A tryptophan on a strand of the target marks one edge of this binding site, beside a helical face that mixes hydrophobic and acidic side chains. The target is a RelE/ParE family toxin from a type II toxin-antitoxin system of Bacteroidia, and the binder is a 79-residue miniprotein.

Target sequence: MRYKVKWTLSAQNDFDLITDYLLENWSDSVLQKFIEITEASIQQIIRFPTLFPIIYKKERVRKCVLTKQNTLYYKIKDSEIQILRIFDTRLNPSKLQF

Starting binder: MSKKKVVKSFRKIKKTIRKALLQSDSFEEAEKLAEKSIKESGDPDLYEFYKSPRGKRLFGLPLNFFFRNGEFESEEDLQ

The two are predicted to dock like this:
């Protein structure tokens, strides 16, 4: 049985802001690499949903480091993997909200 | 086209692509729908960019990514 991946509105906005930032301040190839790394990590999560550690036990939120600057937060609910946030240390130095 | 205009175009087209994917049963259908929406936007610079080699490369990345990697919550789903 394969998990379905669902993106929250917050995660969609996070992804858009990061990809806009990379395109504006870096290059097309840096953007492409970010997207490729993110896809590879999501595919790992689909295959092994519990691979990455829980960092918020009550909410059961798991942390997947994508790059030095980017971290993906998700949880498992029923047969869904819910992508909650994608944090970028350069864009979101303040506290993380789900 | 300036870097800021490229980023603005990229931002707008990403949203158009996600909307097209929600309305489509296949990648090819979504691609055609997204192109139609961009063409009919009334912004010829946006459509010219979408059709350019760089535009095709930049939009192909999120189109393939969104198609392969999940379903997208909409504001309607929250009501």
């Amino acid at each position: 049985m394969r998990y379905k991946v669902k993106w929250t509105l917050s995660a969609q906005n996070d992804f858009d802001l990061i990809t806009d930032y990379l395109l504006e301040n870096w290059s097309d190839s840096v953007l492409q690499k970010f997207i490729e790394i993110t896809e590879a990590s999501i595919q790992q999560i689909i295959r092994f949903p519990t691979l990455f550690p829980i960092i918020y036990k009550k909410e059961r939120v798991r942390k997947c480091v994508l790059t030095k600057q980017n971290t993906l937060y998700y949880k498992i609910k029923d047969s869904e993997i819910q992508i909650l946030r994608i944090f970028d240390t350069r864009l979101n130095p303040s506290k993380l909200q789900f | 086209m300036s870097k800021k205009k490229v980023v603005k175009s990229f931002r707008k087209i990403k949203k158009t692509i996600r909307k097209a994917l929600l309305q489509s049963d296949s990648f090819e259908e979504a691609e055609k729908l997204a192109e139609k929406s961009i063409k009919e936007s009334g912004d010829p610079d946006l459509y010219e960019f979408y059709k350019s080699p760089r535009g095709k490369r930049l939009f192909g990345l999120p189109l393939n990514f969104f198609f392969r990697n999940g379903e997208f919550e909409s504001e309607e789903d929250l009501q």

Nothing here has been measured: all structures and effects on binding are computed.

The binder's first helix lies along target Asp16 to Glu24, its fourth helix covers target Phe15 and Ile35, and the loop that follows pairs with the strand bearing target Trp7. Each candidate mutates the best design so far and is compared with it.

With Leu58→Met in place, the binder is predicted to bind worse. Leu58, in the fourth helix, rests against target Leu23 and Asp28, while methionine keeps only Leu23. The pose shifts and binder Glu73 loses touch with target Leu9, so the flexible chain may seat this helix less well.

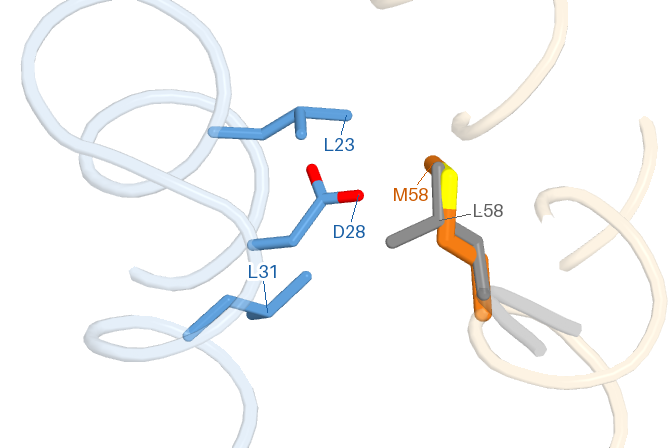
Leu58→Met near target Leu23, Asp28 and Leu31, with the old side chain gray, the new one orange and the target's residues blue. In every panel, a dashed line is a polar contact in that particular model; only those that persist from model to model count as bonds in the text.

The computed effect of Lys3→Asn with Phe10→Asn, both in the first helix, is strongly unfavorable. Position 3 loses its hydrogen bond to the backbone of target Glu24. Phe10 covers target Thr19, Leu23 and Leu31, but the small, polar asparagine reaches only Leu23. Uncovering that hydrophobic patch is a likely cost, though the mutations are not separated.

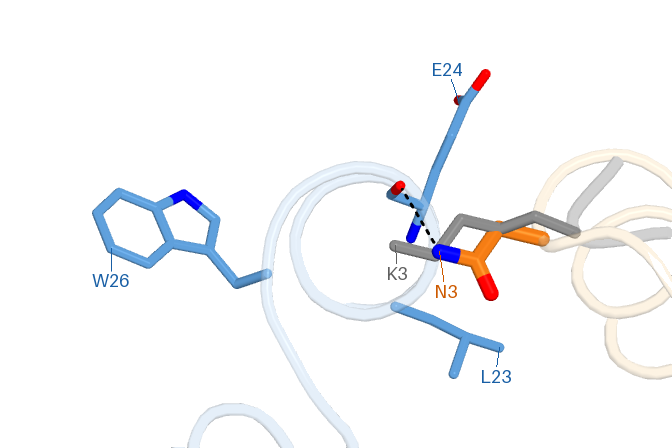
Lys3→Asn beside target Leu23, Glu24 and Trp26.

Against the best design so far, Asn64→Asp with Asn69→Val is expected to bind worse. Position 64 has no lasting target contact in either form. Asn69, ending the fourth helix, hydrogen-bonds to target Glu39 and Gln43 and, through its backbone, to Trp7. Valine gives these up and leans on target Val5, which may unsettle the approach to the strand.

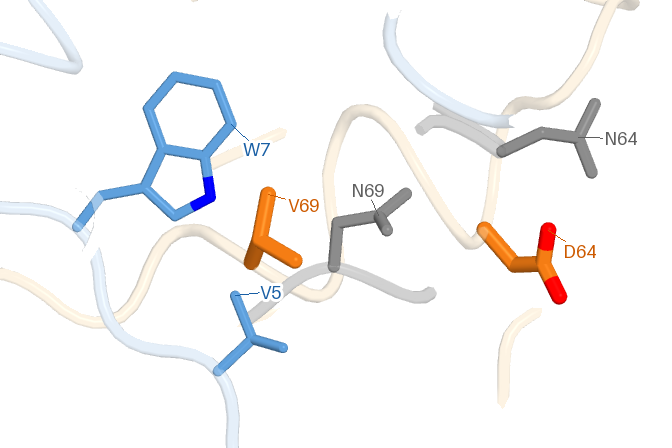
Asn69→Val and Asn64→Asp with target Val5 and Trp7, the old binder laid onto the new pose.

Checked in silico, Arg11→Phe looks like a downgrade. The ring still touches target Asp20 but cannot replace the arginine's salt bridge, and the pose moves. A bulky nonpolar group probably makes a poor neighbor for this carboxylate.

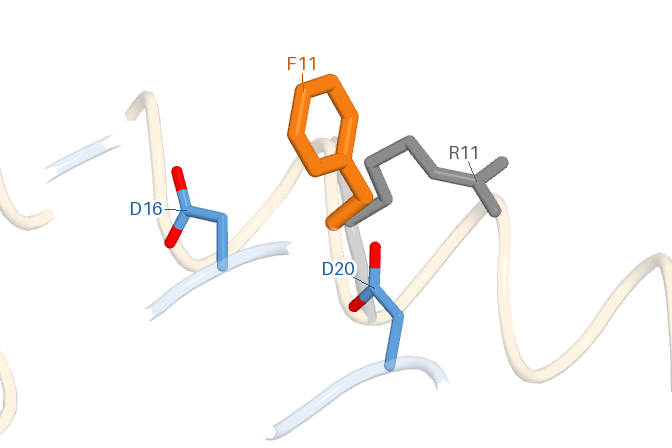
Arg11→Phe by target Asp16 and Asp20.

Glu71→Thr is predicted to enhance affinity, and it is carried forward. Both versions of this loop residue pair backbone to backbone with target Val5 and Trp7, so the contacts do not explain the gain. Threonine's β-branched side chain favors extended conformations and may steady the pairing.

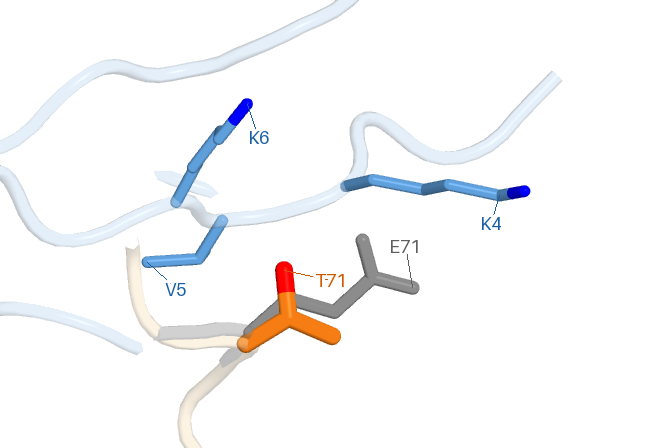
Glu71→Thr alongside target Lys4, Val5 and Lys6.

For binding, Leu22→Arg is modelled as detrimental. Neither side chain, in the first helix, holds a contact with the target. Elsewhere, binder Val7 slips off target Asp20 and binder Thr71 unpairs from target Val5, suggesting an indirect effect through the binder's fold.

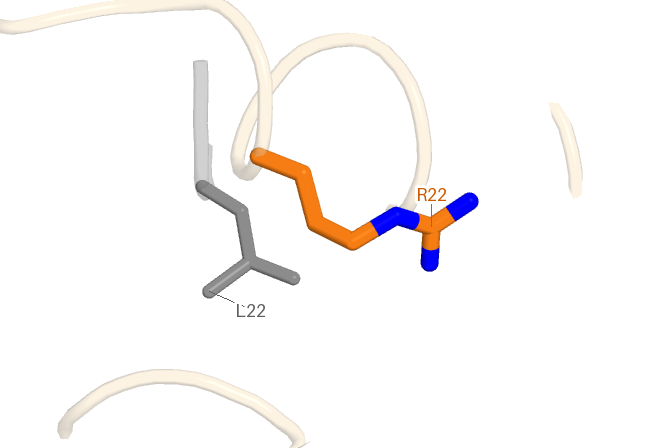
Leu22→Arg, with no target residue close enough to be drawn.

With Arg68→Glu and Glu73→Asp, predicted binding weakens. The charge reversal in the fourth helix removes a salt bridge to target Glu39. In the loop, Glu73 lies against target Lys6 and Thr8 and hydrogen-bonds with Trp7, Leu9 and Gln12, whereas the shorter aspartate keeps only the bond to Leu9's backbone. Either loss could be responsible.

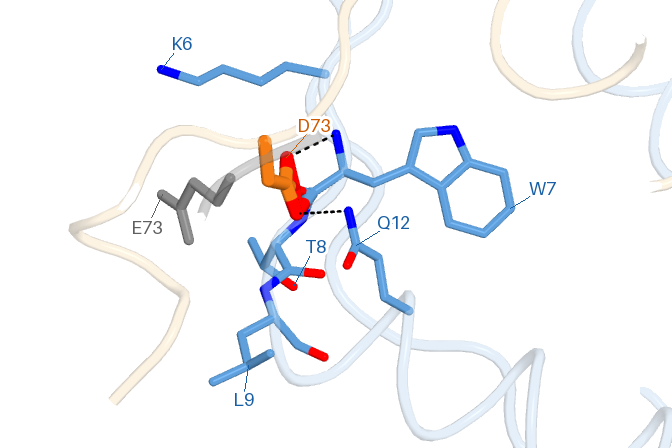
Glu73→Asp among target Lys6, Trp7, Thr8, Leu9 and Gln12.

The modelled effect of Lys3→Tyr with Arg54→Asn is very unfavorable. Tyrosine adds packing on target Leu23 and moves the hydrogen bond from Glu24's backbone to Leu23's. Asn54, in the fourth helix, drops the salt bridge to target Asp28, and binder Asn69 loses its bond to target Trp7. The damage cannot be assigned to one mutation.

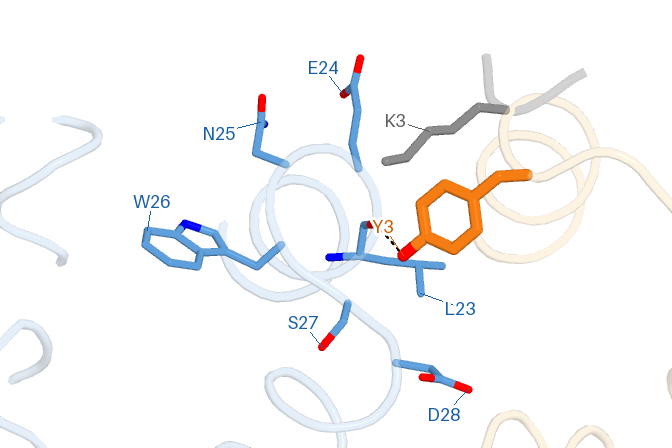
Lys3→Tyr near the target stretch from Leu23 to Asp28.

Compared with the best design so far, Arg54→Phe with Leu58→Ala is predicted to bind far worse. Phenylalanine trades the salt bridge for packing on target Leu23 and Asp28, the residues Leu58 had covered, while alanine only grazes target Ile35. The pose shifts, so a ring one turn away seems unable to stand in for the leucine.

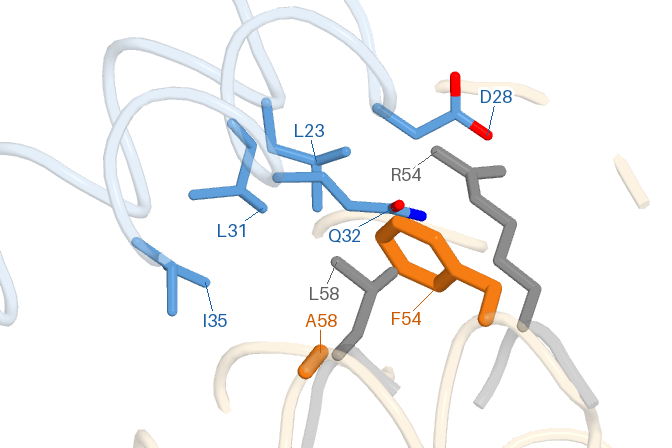
Arg54→Phe and Leu58→Ala with target Leu23, Asp28, Leu31, Gln32 and Ile35, the old binder laid onto the new pose.

In silico, Phe10→Leu with Leu58→Tyr looks like a large downgrade. The complex cannot be placed reliably, so there are no new contacts to interpret. Both original residues meet target Leu23, and shrinking one while enlarging the other may spoil their shared fit.

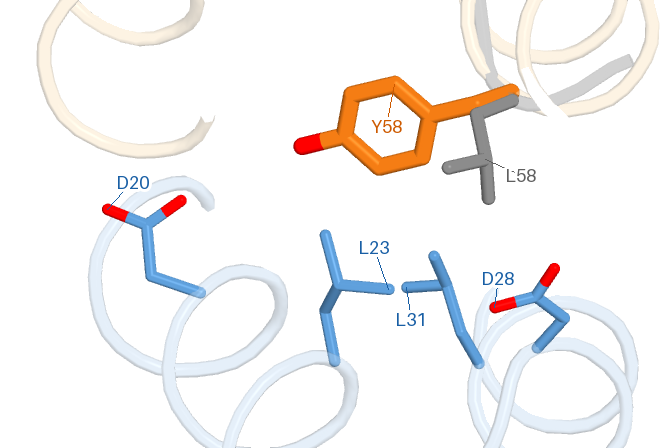
Leu58→Tyr near target Asp20, Leu23, Asp28 and Leu31, the variant laid onto the earlier design's pose.

Val6→Ile with Asn69→Thr raises predicted affinity, and both are kept. Position 6, in the first helix, just brushes target Leu23 before and after. Threonine forgoes the asparagine's hydrogen bonds to target Glu39 and Gln43 but, unlike the earlier valine, preserves the backbone bond to Trp7 and the packing on Glu39 and Ile42. Binder Arg68 gains contacts with target Glu39 and Gln43. A snugger helix end is plausible, though the credit belongs to the pair.

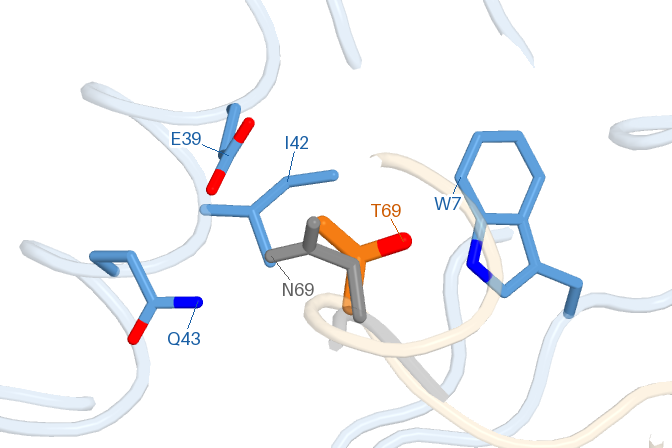
Asn69→Thr among target Trp7, Glu39, Ile42 and Gln43.

Phe65→Tyr is computed to be highly detrimental. Phe65, in the fourth helix, sits in a largely hydrophobic hollow that includes target Trp7, Phe15 and Ile35. The pose changes and tyrosine holds no stable target contact, perhaps because its hydroxyl is awkward to accommodate there.

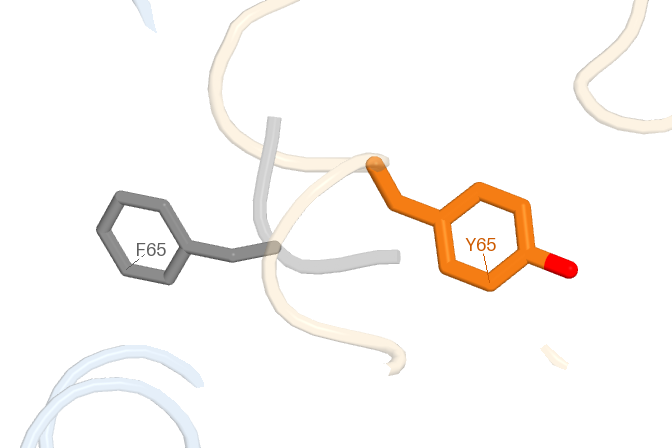
Phe65→Tyr, the old binder laid onto the new pose, with no target residue close enough to be drawn.

With Pro62→Ile, the binder is predicted to bind better, and this becomes the best design so far. Proline makes no sustained target contact, whereas isoleucine reaches target Phe15. The added hydrophobic contact, and perhaps a more regular fourth helix, appear to outweigh losses such as binder Leu58's packing on target Leu23.

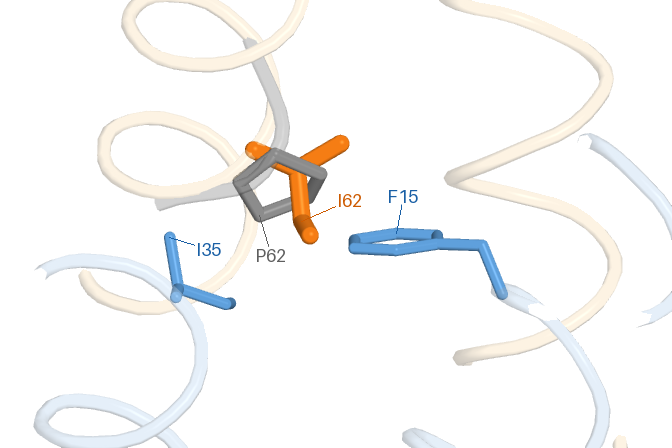
Pro62→Ile near target Phe15 and Ile35.

The predicted effect of Arg18→Leu with Phe66→Leu is unfavorable. Arg18, in the first helix, hydrogen-bonds to target Gln12 and forms a salt bridge with Asp16, while Phe66 lies against target Phe15. The leucines merely skim Gln12 and Phe15, respectively, so polar and aromatic contacts are lost together.

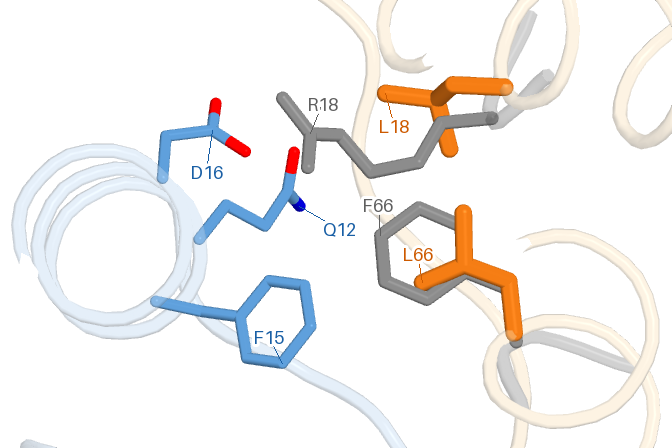
Arg18→Leu and Phe66→Leu with target Gln12, Phe15 and Asp16.

Arg11→Ser is expected to bind about as well as the best design so far, and it is not adopted. Serine replaces the salt bridge to target Asp20 with a hydrogen bond, and binder Lys15 picks up a salt bridge to target Asp16. Set beside the phenylalanine result, this suggests that a polar partner for Asp20 can suffice.

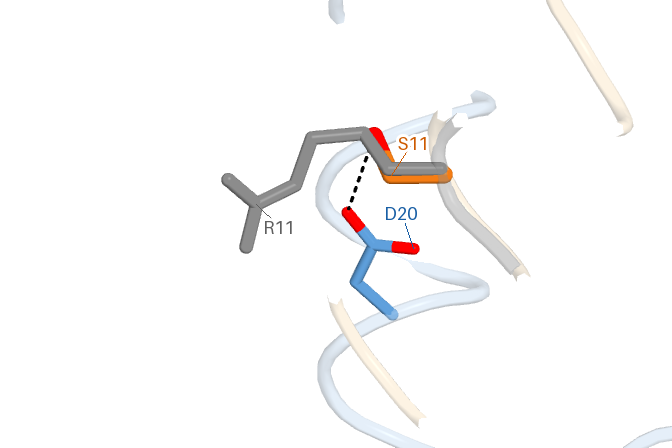
Arg11→Ser facing target Asp20.

Checked computationally, Arg54→Glu looks like a wash and is set aside. A salt bridge to target Asp28 becomes a close approach of like charges, while binder Leu58 regains target Leu23. The bridge evidently contributes little or is easily offset, so its loss alone is unlikely to explain the earlier pairs involving position 54.

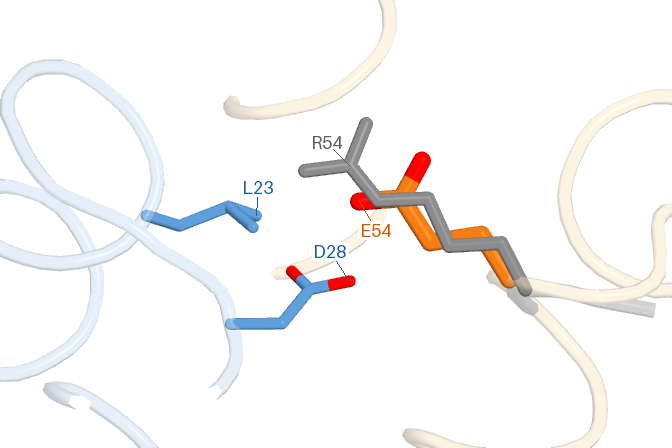
Arg54→Glu beside target Leu23 and Asp28.

Lys15→Arg with Phe65→Ala is predicted to be roughly affinity-neutral and is not kept. Binder position 15, in the first helix, stays at the fringe of target Asp16. Alanine largely vacates the hollow, but binder Ile62 now reaches target Ile35 and binder Thr69 settles against target Trp7. These neighbors may make up for the missing ring.

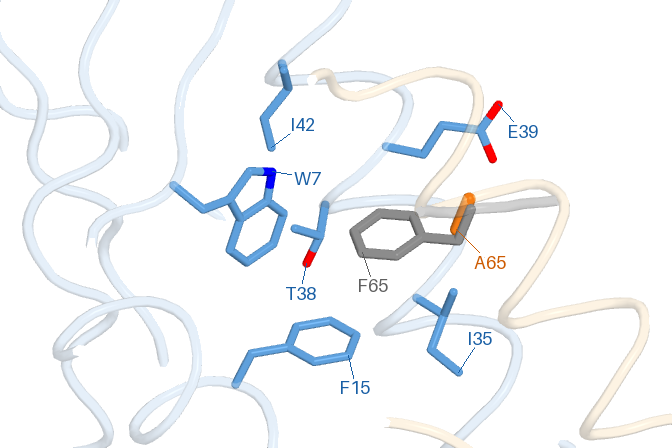
Phe65→Ala with target Trp7, Phe15, Ile35, Thr38, Glu39 and Ile42.

For binding, Phe65→Tyr with Glu75→Ala is modelled as detrimental. This time tyrosine retains the phenylalanine's contacts. In the loop, Glu75 hardly meets target Leu9, whereas alanine pairs with Trp7's backbone and touches Lys6, Thr8 and Gln82. Binder Thr71 unpairs from target Val5, suggesting that the loop slides along the strand. Either the hydroxyl or that rearrangement could carry the cost.

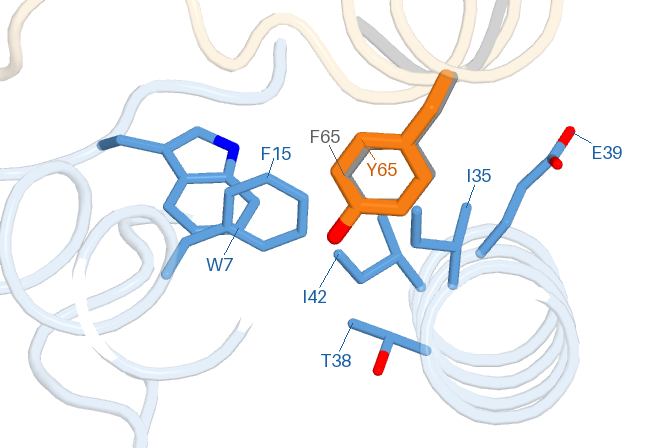
Phe65→Tyr among target Trp7, Phe15, Ile35, Thr38, Glu39 and Ile42.

With Ile62→Tyr and Phe65→Gln, predicted binding is far worse. Tyr62 stays on target Phe15 and adds a hydrogen bond to Asp16, while Gln65 keeps target Phe15, Ile35 and Glu39 but loses Trp7 and Thr38. Polar groups on this hydrophobic surface may cost more than the new bond returns, though neither mutation is tested alone.

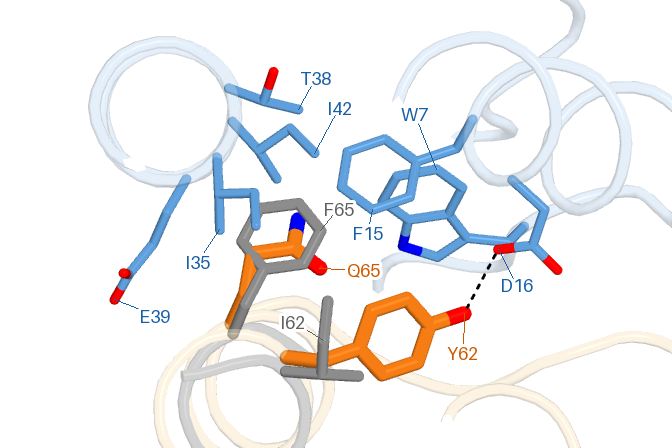
Phe65→Gln and Ile62→Tyr with target Trp7, Phe15, Asp16, Ile35 and Glu39.

The best design overall carries Val6→Ile, Pro62→Ile, Asn69→Thr and Glu71→Thr. It is predicted to bind far better than the start, with a confidently modelled interface.

Final binder: MSKKKIVKSFRKIKKTIRKALLQSDSFEEAEKLAEKSIKESGDPDLYEFYKSPRGKRLFGLILNFFFRTGTFESEEDLQ

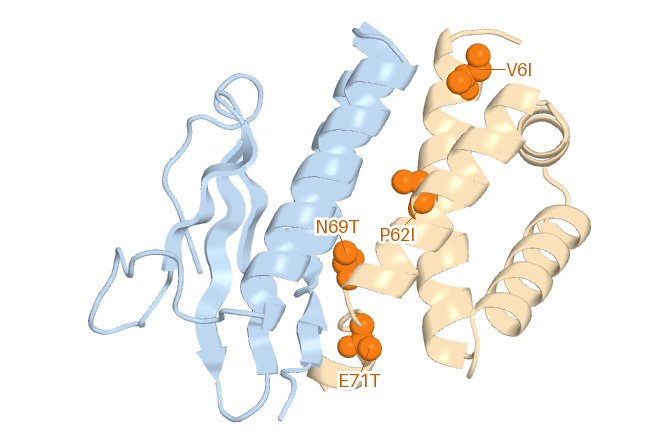
The whole final complex, with the target pale blue, the binder pale orange and the side chains that differ from the start as orange spheres.

The predictions favor a binder that covers this target's hydrophobic surfaces with well-fitted nonpolar side chains. Binder Phe10 lies over target Leu23 and Leu31, and binder Ile62, Phe65 and Phe66 gather around target Phe15. At position 65, alanine is tolerated in the one pairing tried, but every candidate with tyrosine or glutamine fares worse. Leucine remains the preferred residue at 58, although its direct contacts fade in the final model.

Along the strand bearing target Val5 and Trp7, the predictions favor preserved backbone pairing, with threonine at binder positions 69 and 71 and glutamate retained at 73. The acidic target residues Asp16, Asp20 and Glu39 are met by binder Lys14, Arg18 and Arg68, though none of these is tested alone. Charge seems more negotiable at position 11, which accepts serine, and at 54, which accepts glutamate.

The changes to avoid, by these predictions, are polar groups in the hydrophobic patches, an aromatic ring at position 11 against target Asp20, and mutations that loosen the strand pairing, even from a position as remote from the target as binder Leu22.